The target is Retrotransposon gag domain-containing protein, from Acanthomorphata.

Target sequence: MAKFTPPEQFDFSKPEAWPDWKGRFGRYRVASRLTEDDETVQVNALIYSMGAEAEHIFKSFTFNNATDGDKYNIVMAKFDEHFIPKRNVIYERAKFHSSSQLPGESVEAFVRQLYELAENCDFGAQKDEQKRDRIVIGIRDKQVSQKLQMKSICPFSWSHIQVTS

Starting minibinder sequence: QEFRSSEEIIEFFRDRAREFKKKRKEGKMSEEEFRREIEYVLLALIAEFFGKMSDDVLFKLFRIYDEAVQ

This is the structural model for those sequences.
């Protein structure tokens, strides 16, 4: 009978890899039927599979209720919070704001890259505004960008176009 | 109101692209003018409708633009 092995230990020196590692552990958890075990067993399997440094990190967590440390989804959320702040938001935002369409690059490829960069920038409620503005600014033809920036936001009559959510 | 408004954005952009392609073919618009005018329409649509149209519609506009200036 084939048994599923947990993913290899998490590389704590690369916190940006956490979403991928978490995803692989999640697949292992379902495939091995770990989801049917008590949550304490699931939390222990998670921490053990992550590697020795996970125990030290887990001990640093604070919980609203004494039993929360035995609840898989709560513990996972704590690890999510732990690894997300290790991203350098200033650096990620600098990469986003310096991004421009490259020679020979399609607009679709440029914009897909912007969307990926924006996910690491923690823009919050302004994420759509930041993406919109960077698309306009980052386009290859500066004359078109400057022309649009100098005009009001509505250079055409859009009354005949209605967008529904 | 109109339940096809996102299709109207795509049709509007396609119509503008066809208009500019016709002018280029007739010698009334240079290749560089063509690229600038179609890019201007695309960015004006982005400036007005970003966040108000789905990503599916948005990337269709990008694809139409990329194919037109290829």
């Amino acid at each position: 009978m084939a048994k599923f092995t947990p993913p290899e230990q998490f590389d704590f020196s690369k916190p940006e890899a956490w979403p991928d590692w978490k995803g692989r552990f999640g697949r292992y958890r379902v495939a091995s039927r770990l989801t049917e075990d008590d949550e304490t067993v699931q939390v222990n399997a998670l921490i053990y599979s992550m590697g020795a440094e996970a125990e030290h990190i887990f001990k640093s967590f604070t919980f609203n209720n004494a039993t929360d440390g035995d609840k898989y989804n709560i513990v996972m959320a704590k690890f999510d919070e732990h690894f997300i702040p290790k991203r350098n938001v200033i650096y990620e935002r600098a990469k986003f704001h310096s991004s421009s369409q490259l020679p020979g690059e399609s607009v679709e490829a440029f914009v897909r890259q912007l969307y990926e960069l924006a996910e690491n920038c923690d823009f919050g409620a302004q994420k759509d505004e930041q993406k919109r503005d960077r698309i306009v600014i980052g386009i290859r033809d500066k004359q078109v960008s400057q022309k649009l920036q100098m005009k009001s936001i509505c250079p055409f009559s859009w009354s005949h176009i209605q967008v529904t959510s | 109101q109109e339940f096809r408004s996102s299709e109207e954005i795509i049709e509007f952009f396609r119509d503008r692209a066809r208009e500019f392609k016709k002018k280029r073919k007739e010698g009334k618009m240079s290749e560089e003018e063509f690229r600038r005018e179609i890019e201007y329409v695309l960015l004006a649509l982005i400036a007005e409708f970003f966040g108000k149209m789905s990503d599916d519609v948005l990337f269709k506009l990008f694809r139409i633009y990329d194919e037109a200036v290829q």

The structures here, and the binding outcomes drawn from them, are computed rather than measured.

Changing the binder by I46Y and A47W is predicted to greatly destabilize the complex. Both positions lie in helix 2, where I46 rests against target I135 and A47 only grazes the target. Both new rings reach target R132, while binder F50 loses target Y115 and I135. The added bulk may displace F50, though neither change is tested alone. The starting design remains the running best.

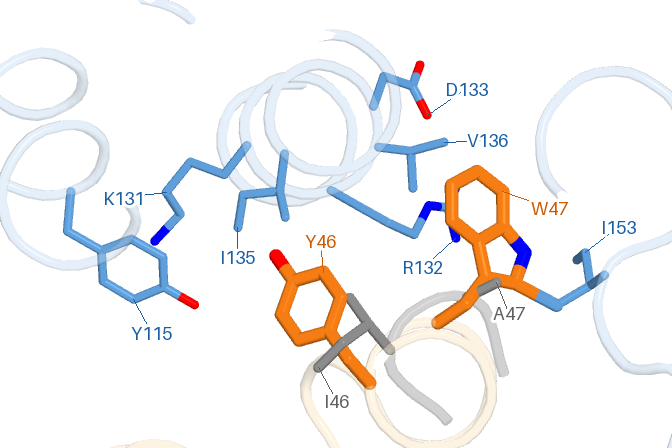
I46Y and A47W are shown near target R132, I135 and V136, with old side chains gray, new ones orange and target residues blue. Throughout, dashed lines are the polar contacts of just the one model drawn; a bond that most other predictions lack is treated as absent in the text.

With F62R and Y65H, predicted affinity falls sharply. In binder helix 3, F62 lies against target V107, E108 and V111, and Y65 against V107. The variant has no reliable modelled placement, so its contacts are unknown. Two valines would plausibly be poor partners for these more polar side chains.

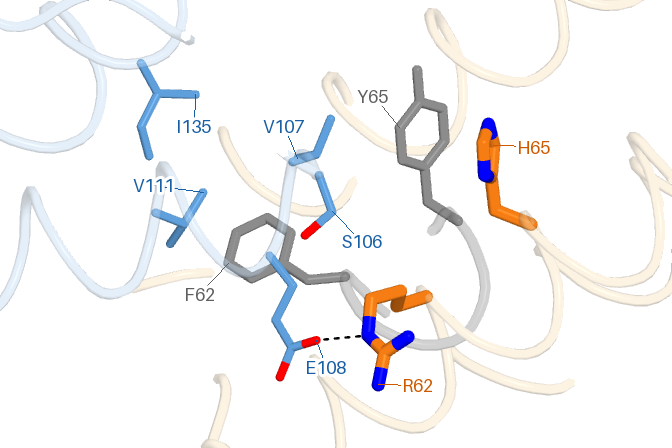
F62R and Y65H are shown with target V107, E108 and V111.

S5N with F62Y leaves predicted affinity about as it is, and neither is kept. In the binder's opening loop, N5 preserves the serine's hydrogen bond to the backbone of target Q162. Y62 meets the same target residues as F62, so an added hydroxyl seems tolerable while the ring remains.

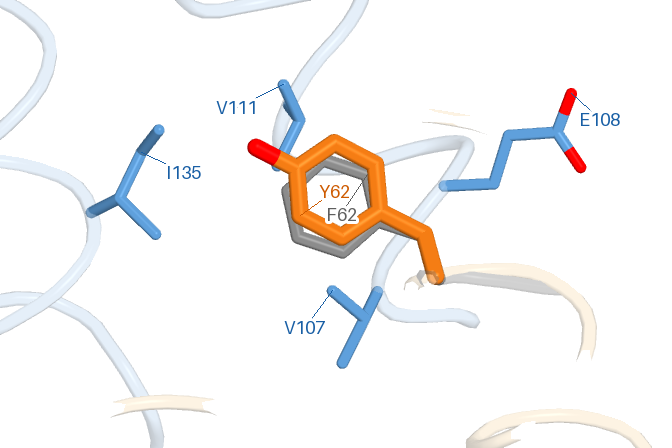
F62Y is shown beside target V107, E108 and V111.

The D55L change severely compromises predicted affinity. D55, in binder helix 3, touches target Y115 and hydrogen bonds to it. Leucine's side chain cannot make that bond, which may be why the variant finds no dependable position on the target.

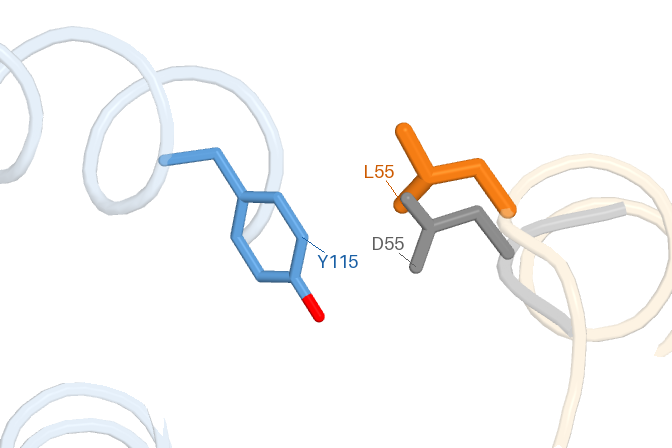
D55L is shown with target Y115.

F12W leaves the modelled complex about as stable as before and is not carried forward. In binder helix 1, F12 contacts target W158, H160 and I161, whereas W12 meets target F156. Binder Q1 gains backbone hydrogen bonds to the same target loop, but binder L45 and E48 lose W158. The gains and losses may cancel.

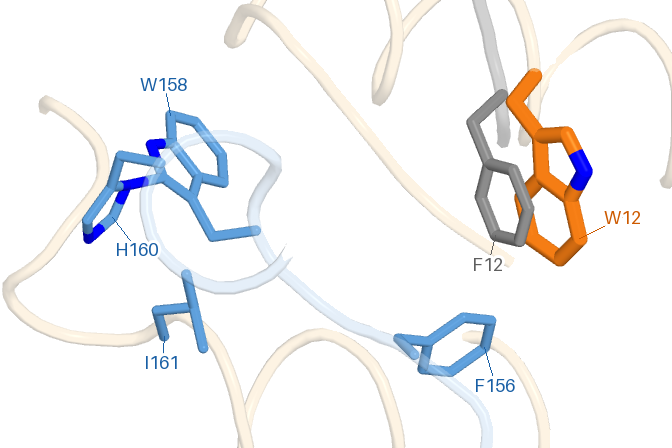
F12W is shown among target F156, W158, H160 and I161.

For the variant with E39V and F50Q, computed affinity decreases. In binder helix 2, V39 keeps target V144 but loses I139. F50, in the following loop, nestles among target Y115, D128, K131, R132 and I135, of which Q50 retains only R132. Lysine and arginine have long hydrocarbon stems that can cradle a ring, so losing F50 is a likely cost, although E39V may contribute.

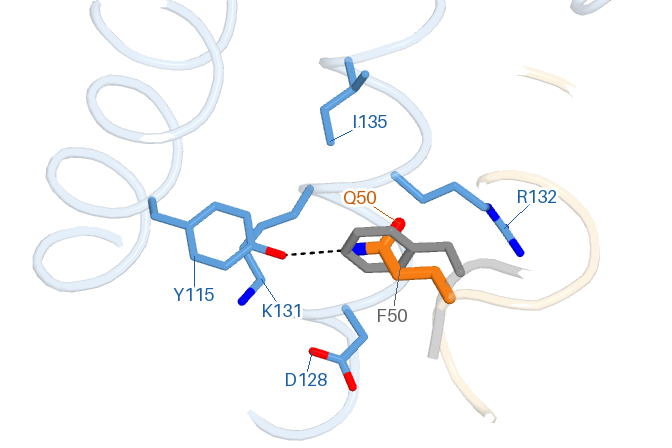
F50Q is shown with target Y115, D128, K131, R132 and I135.

L43I with F59L greatly weakens predicted affinity. L43 in binder helix 2 touches target I139, and F59 in helix 3 spans target E108, V111, R112 and Y115. The variant cannot be placed with confidence. Both changes preserve hydrophobicity, suggesting that shape or size matters at one or both positions.

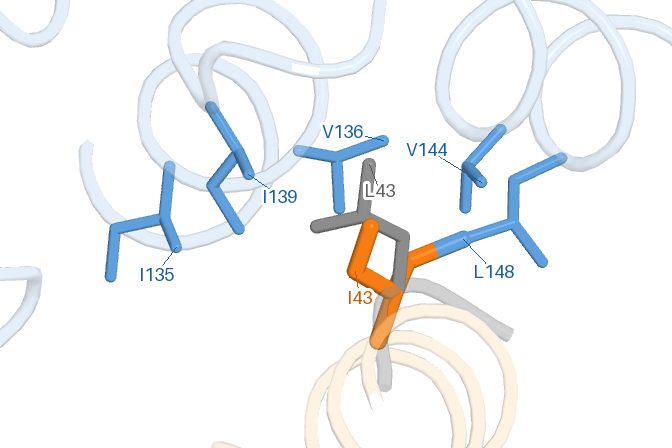
L43I is shown near target I135, I139, V144 and L148.

The F62L change boosts predicted affinity, and this variant becomes the running best. Leucine keeps the ring's contacts with target V107, E108 and V111, and binder L58, a turn away, now reaches target Y115. A smaller hydrophobic side chain may let helix 3 settle more snugly.

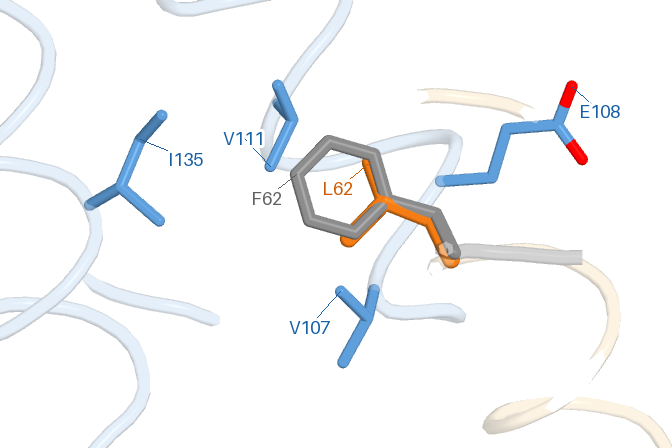
F62L is shown against target V107, E108 and V111.

Adding E37K and A47Y leaves the complex's predicted stability roughly unchanged, and neither is retained. In binder helix 2, position 37 gives up a salt bridge to target K147. Y47, replacing an alanine that only skimmed target R132, touches target I153 and hydrogen bonds to the backbone of S152, perhaps in compensation. Binder S5 and I9 also lose contacts with target I161 to V163, at no evident net cost.

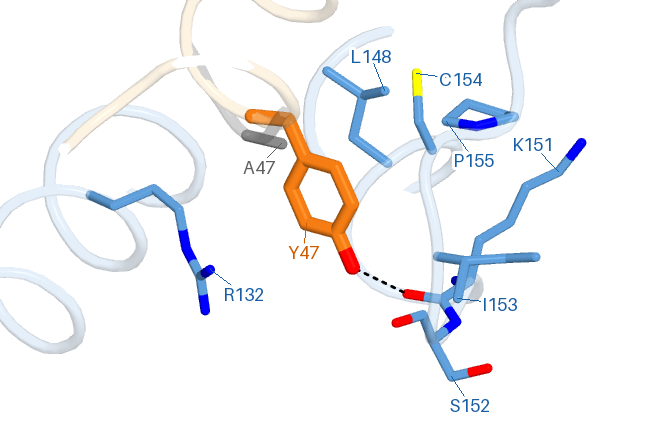
A47Y is shown with target R132, S152 and I153.

With K52F and F59L, expected affinity drops below that of the running best. Binder loop residue K52 touches target V163, while F52 finds no lasting partner. L59 keeps target E108 but loses V111, R112 and Y115. Leucine thus seems too small to cover this patch, though it suits position 62; the loss at 52 may also count.

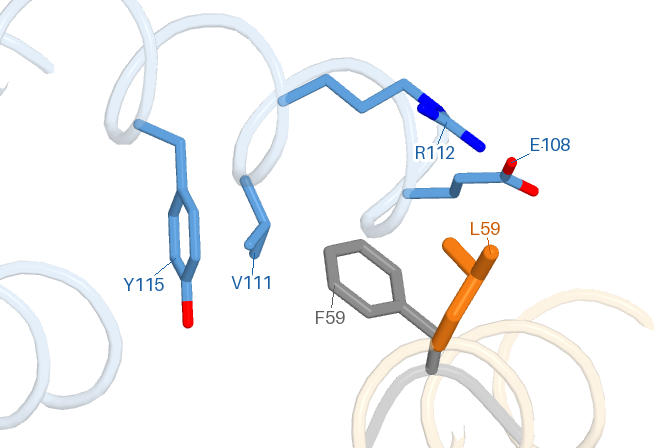
F59L is shown beside target E108, V111, R112 and Y115.

F50R greatly weakens predicted affinity. Of the target residues surrounding the binder's ring, arginine holds only R132, and it forms no salt bridge with target D128. This single change isolates position 50. As with glutamine, a polar side chain appears unable to replace the ring's packing, and a positive charge near target K131 and R132 may add repulsion.

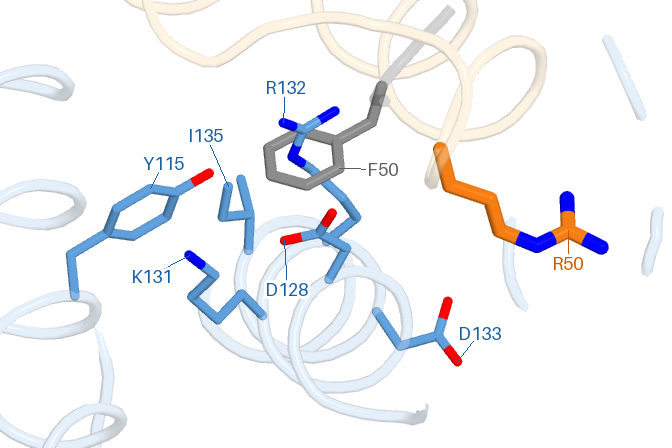
F50R is shown among target Y115, D128, K131, R132 and I135.

The L62R change severely compromises computed affinity. Binder L62 sits against target V107, E108 and V111, and with arginine no trustworthy arrangement emerges. E108 might look like a salt bridge partner, but the results for leucine, phenylalanine and tyrosine suggest that covering the valines matters more. Arginine could likewise account for the earlier result with F62R and Y65H.

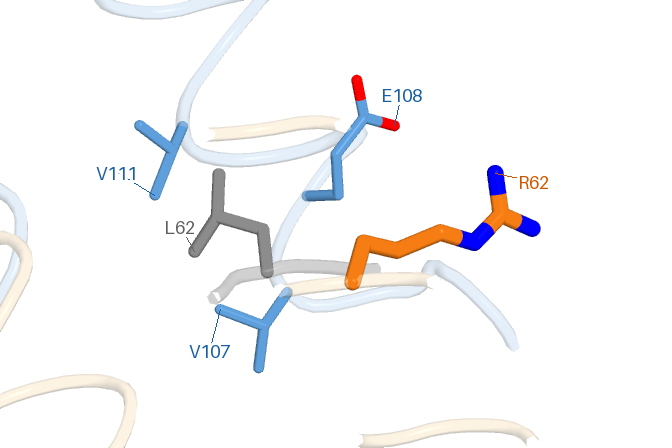
L62R is shown with target V107, E108 and V111.

Together, R36K and R63Y destabilize the modelled complex. In binder helix 2, K36 preserves the hydrogen bond to target Q143 and the contact with V144, and adds D141. In helix 3, Y63 gives up the salt bridge to target E108 and makes no persistent contact. That lost charge pair is the likelier cause, though the changes are not separated.

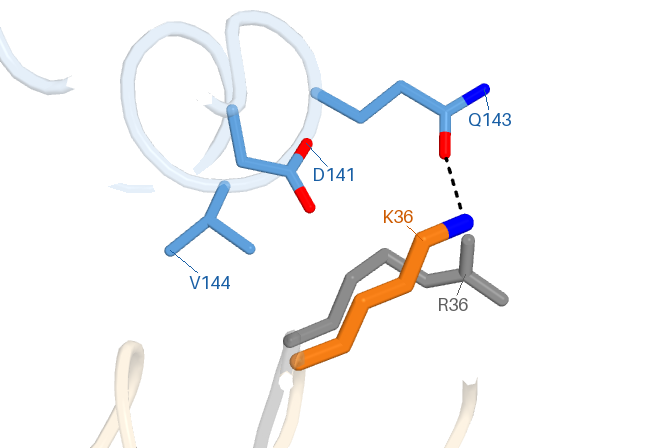
R36K is shown near target D141, Q143 and V144.

For the variant with A44F and F59Q, predicted affinity decreases steeply. A44, in binder helix 2, only brushes target C154 and F156 in the running best, while F59 covers the target helix from E108 to Y115. No reliable model shows the new contacts. Crowding at 44, lost aromatic packing at 59, or both could be responsible.

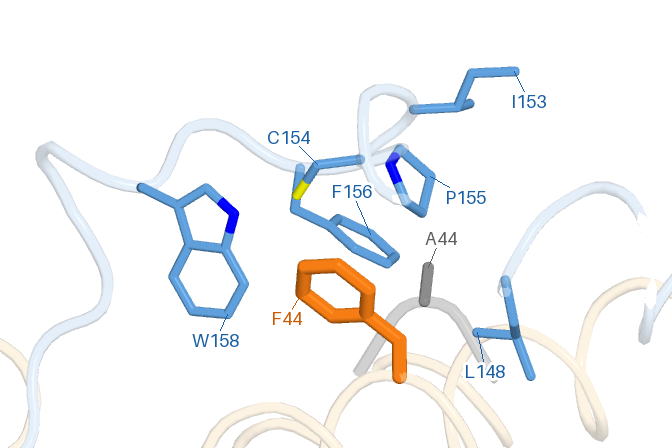
A44F is shown with target C154, F156 and W158.

Q1P with E39L improves predicted affinity, and both join F62L in the running best. At the binder's tip, Q1 hardly meets target Q162, and P1 has no regular partner. In helix 2, L39 keeps target I139 and V144 and trades a hydrogen bond to the backbone of D141 for packing against that residue. Leucine plausibly suits these hydrophobic neighbours, reaching I139 where the shorter valine did not, but a contribution from proline cannot be excluded.

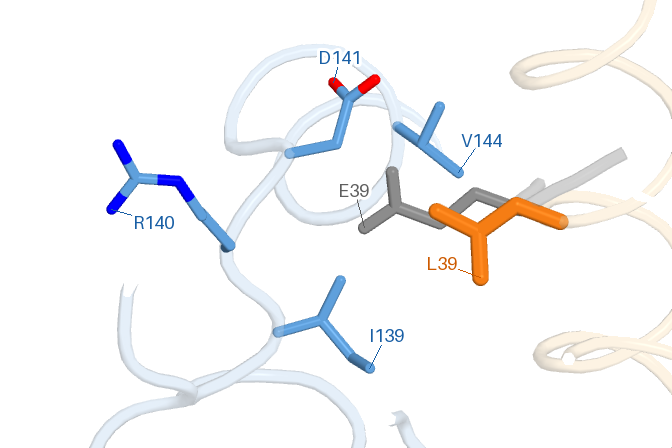
E39L is shown beside target I139, D141 and V144.

The R4H and I46W changes severely compromise expected affinity. In the binder's opening loop, H4 loses only a faint contact with target Q162. W46 keeps target I135 and adds R132, but the binder shifts: its L39 leaves target I139 and D141, and its F50 leaves target Y115. This echoes the I46Y variant and suggests too little room for a large ring at 46.

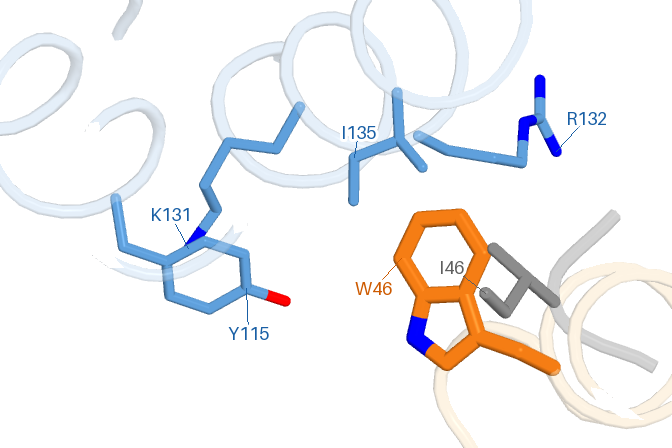
I46W is shown with target Y115, K131, R132 and I135.

V69T is predicted to destabilize the complex and is not kept. Neither valine nor threonine makes a sustained target contact from this end of binder helix 3, and binder L62 even regains target V107. The contacts do not explain the result.

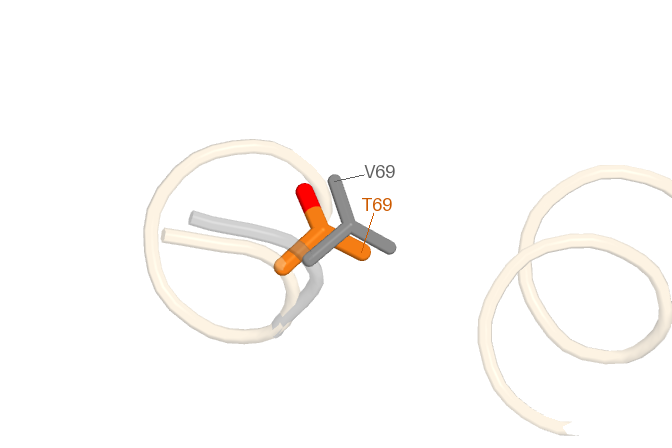
V69T is shown with no target residue close enough to draw.

The overall best design carries Q1P, E39L and F62L. It is predicted to bind far better than the start, and its interface is modelled with confidence.

Final sequence: PEFRSSEEIIEFFRDRAREFKKKRKEGKMSEEEFRREILYVLLALIAEFFGKMSDDVLFKLLRIYDEAVQ

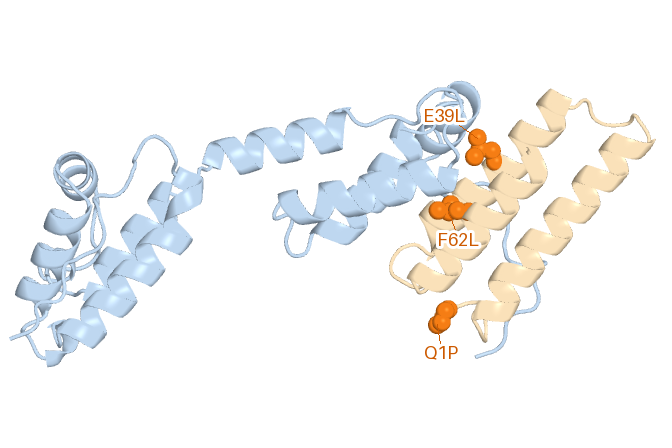
The whole final complex is shown with the target pale blue, the binder pale orange and the side chains that differ from the start as orange spheres.

Against this target, the predictions favor a closely fitted hydrophobic face on binder helices 2 and 3 and the loop between them. They favor phenylalanine at 50, among target Y115, K131, R132 and I135, and leucine at 62, against target V111. On the weaker evidence of paired changes, they also favor phenylalanine at 59 and leucine at 39. Binder L43 and I46 cover target I139 and I135, Y40 lies along target V144 to L148, and F12 and F49 help surround target W158.

Among polar contacts, the predictions favor keeping binder D55 for its hydrogen bond to target Y115, and probably R63 for its salt bridge to target E108. They disfavor arginine at binder positions 50 and 62, leucine at 55 and threonine at 69 and, less certainly, large rings at 46 and smaller or polar side chains at 59.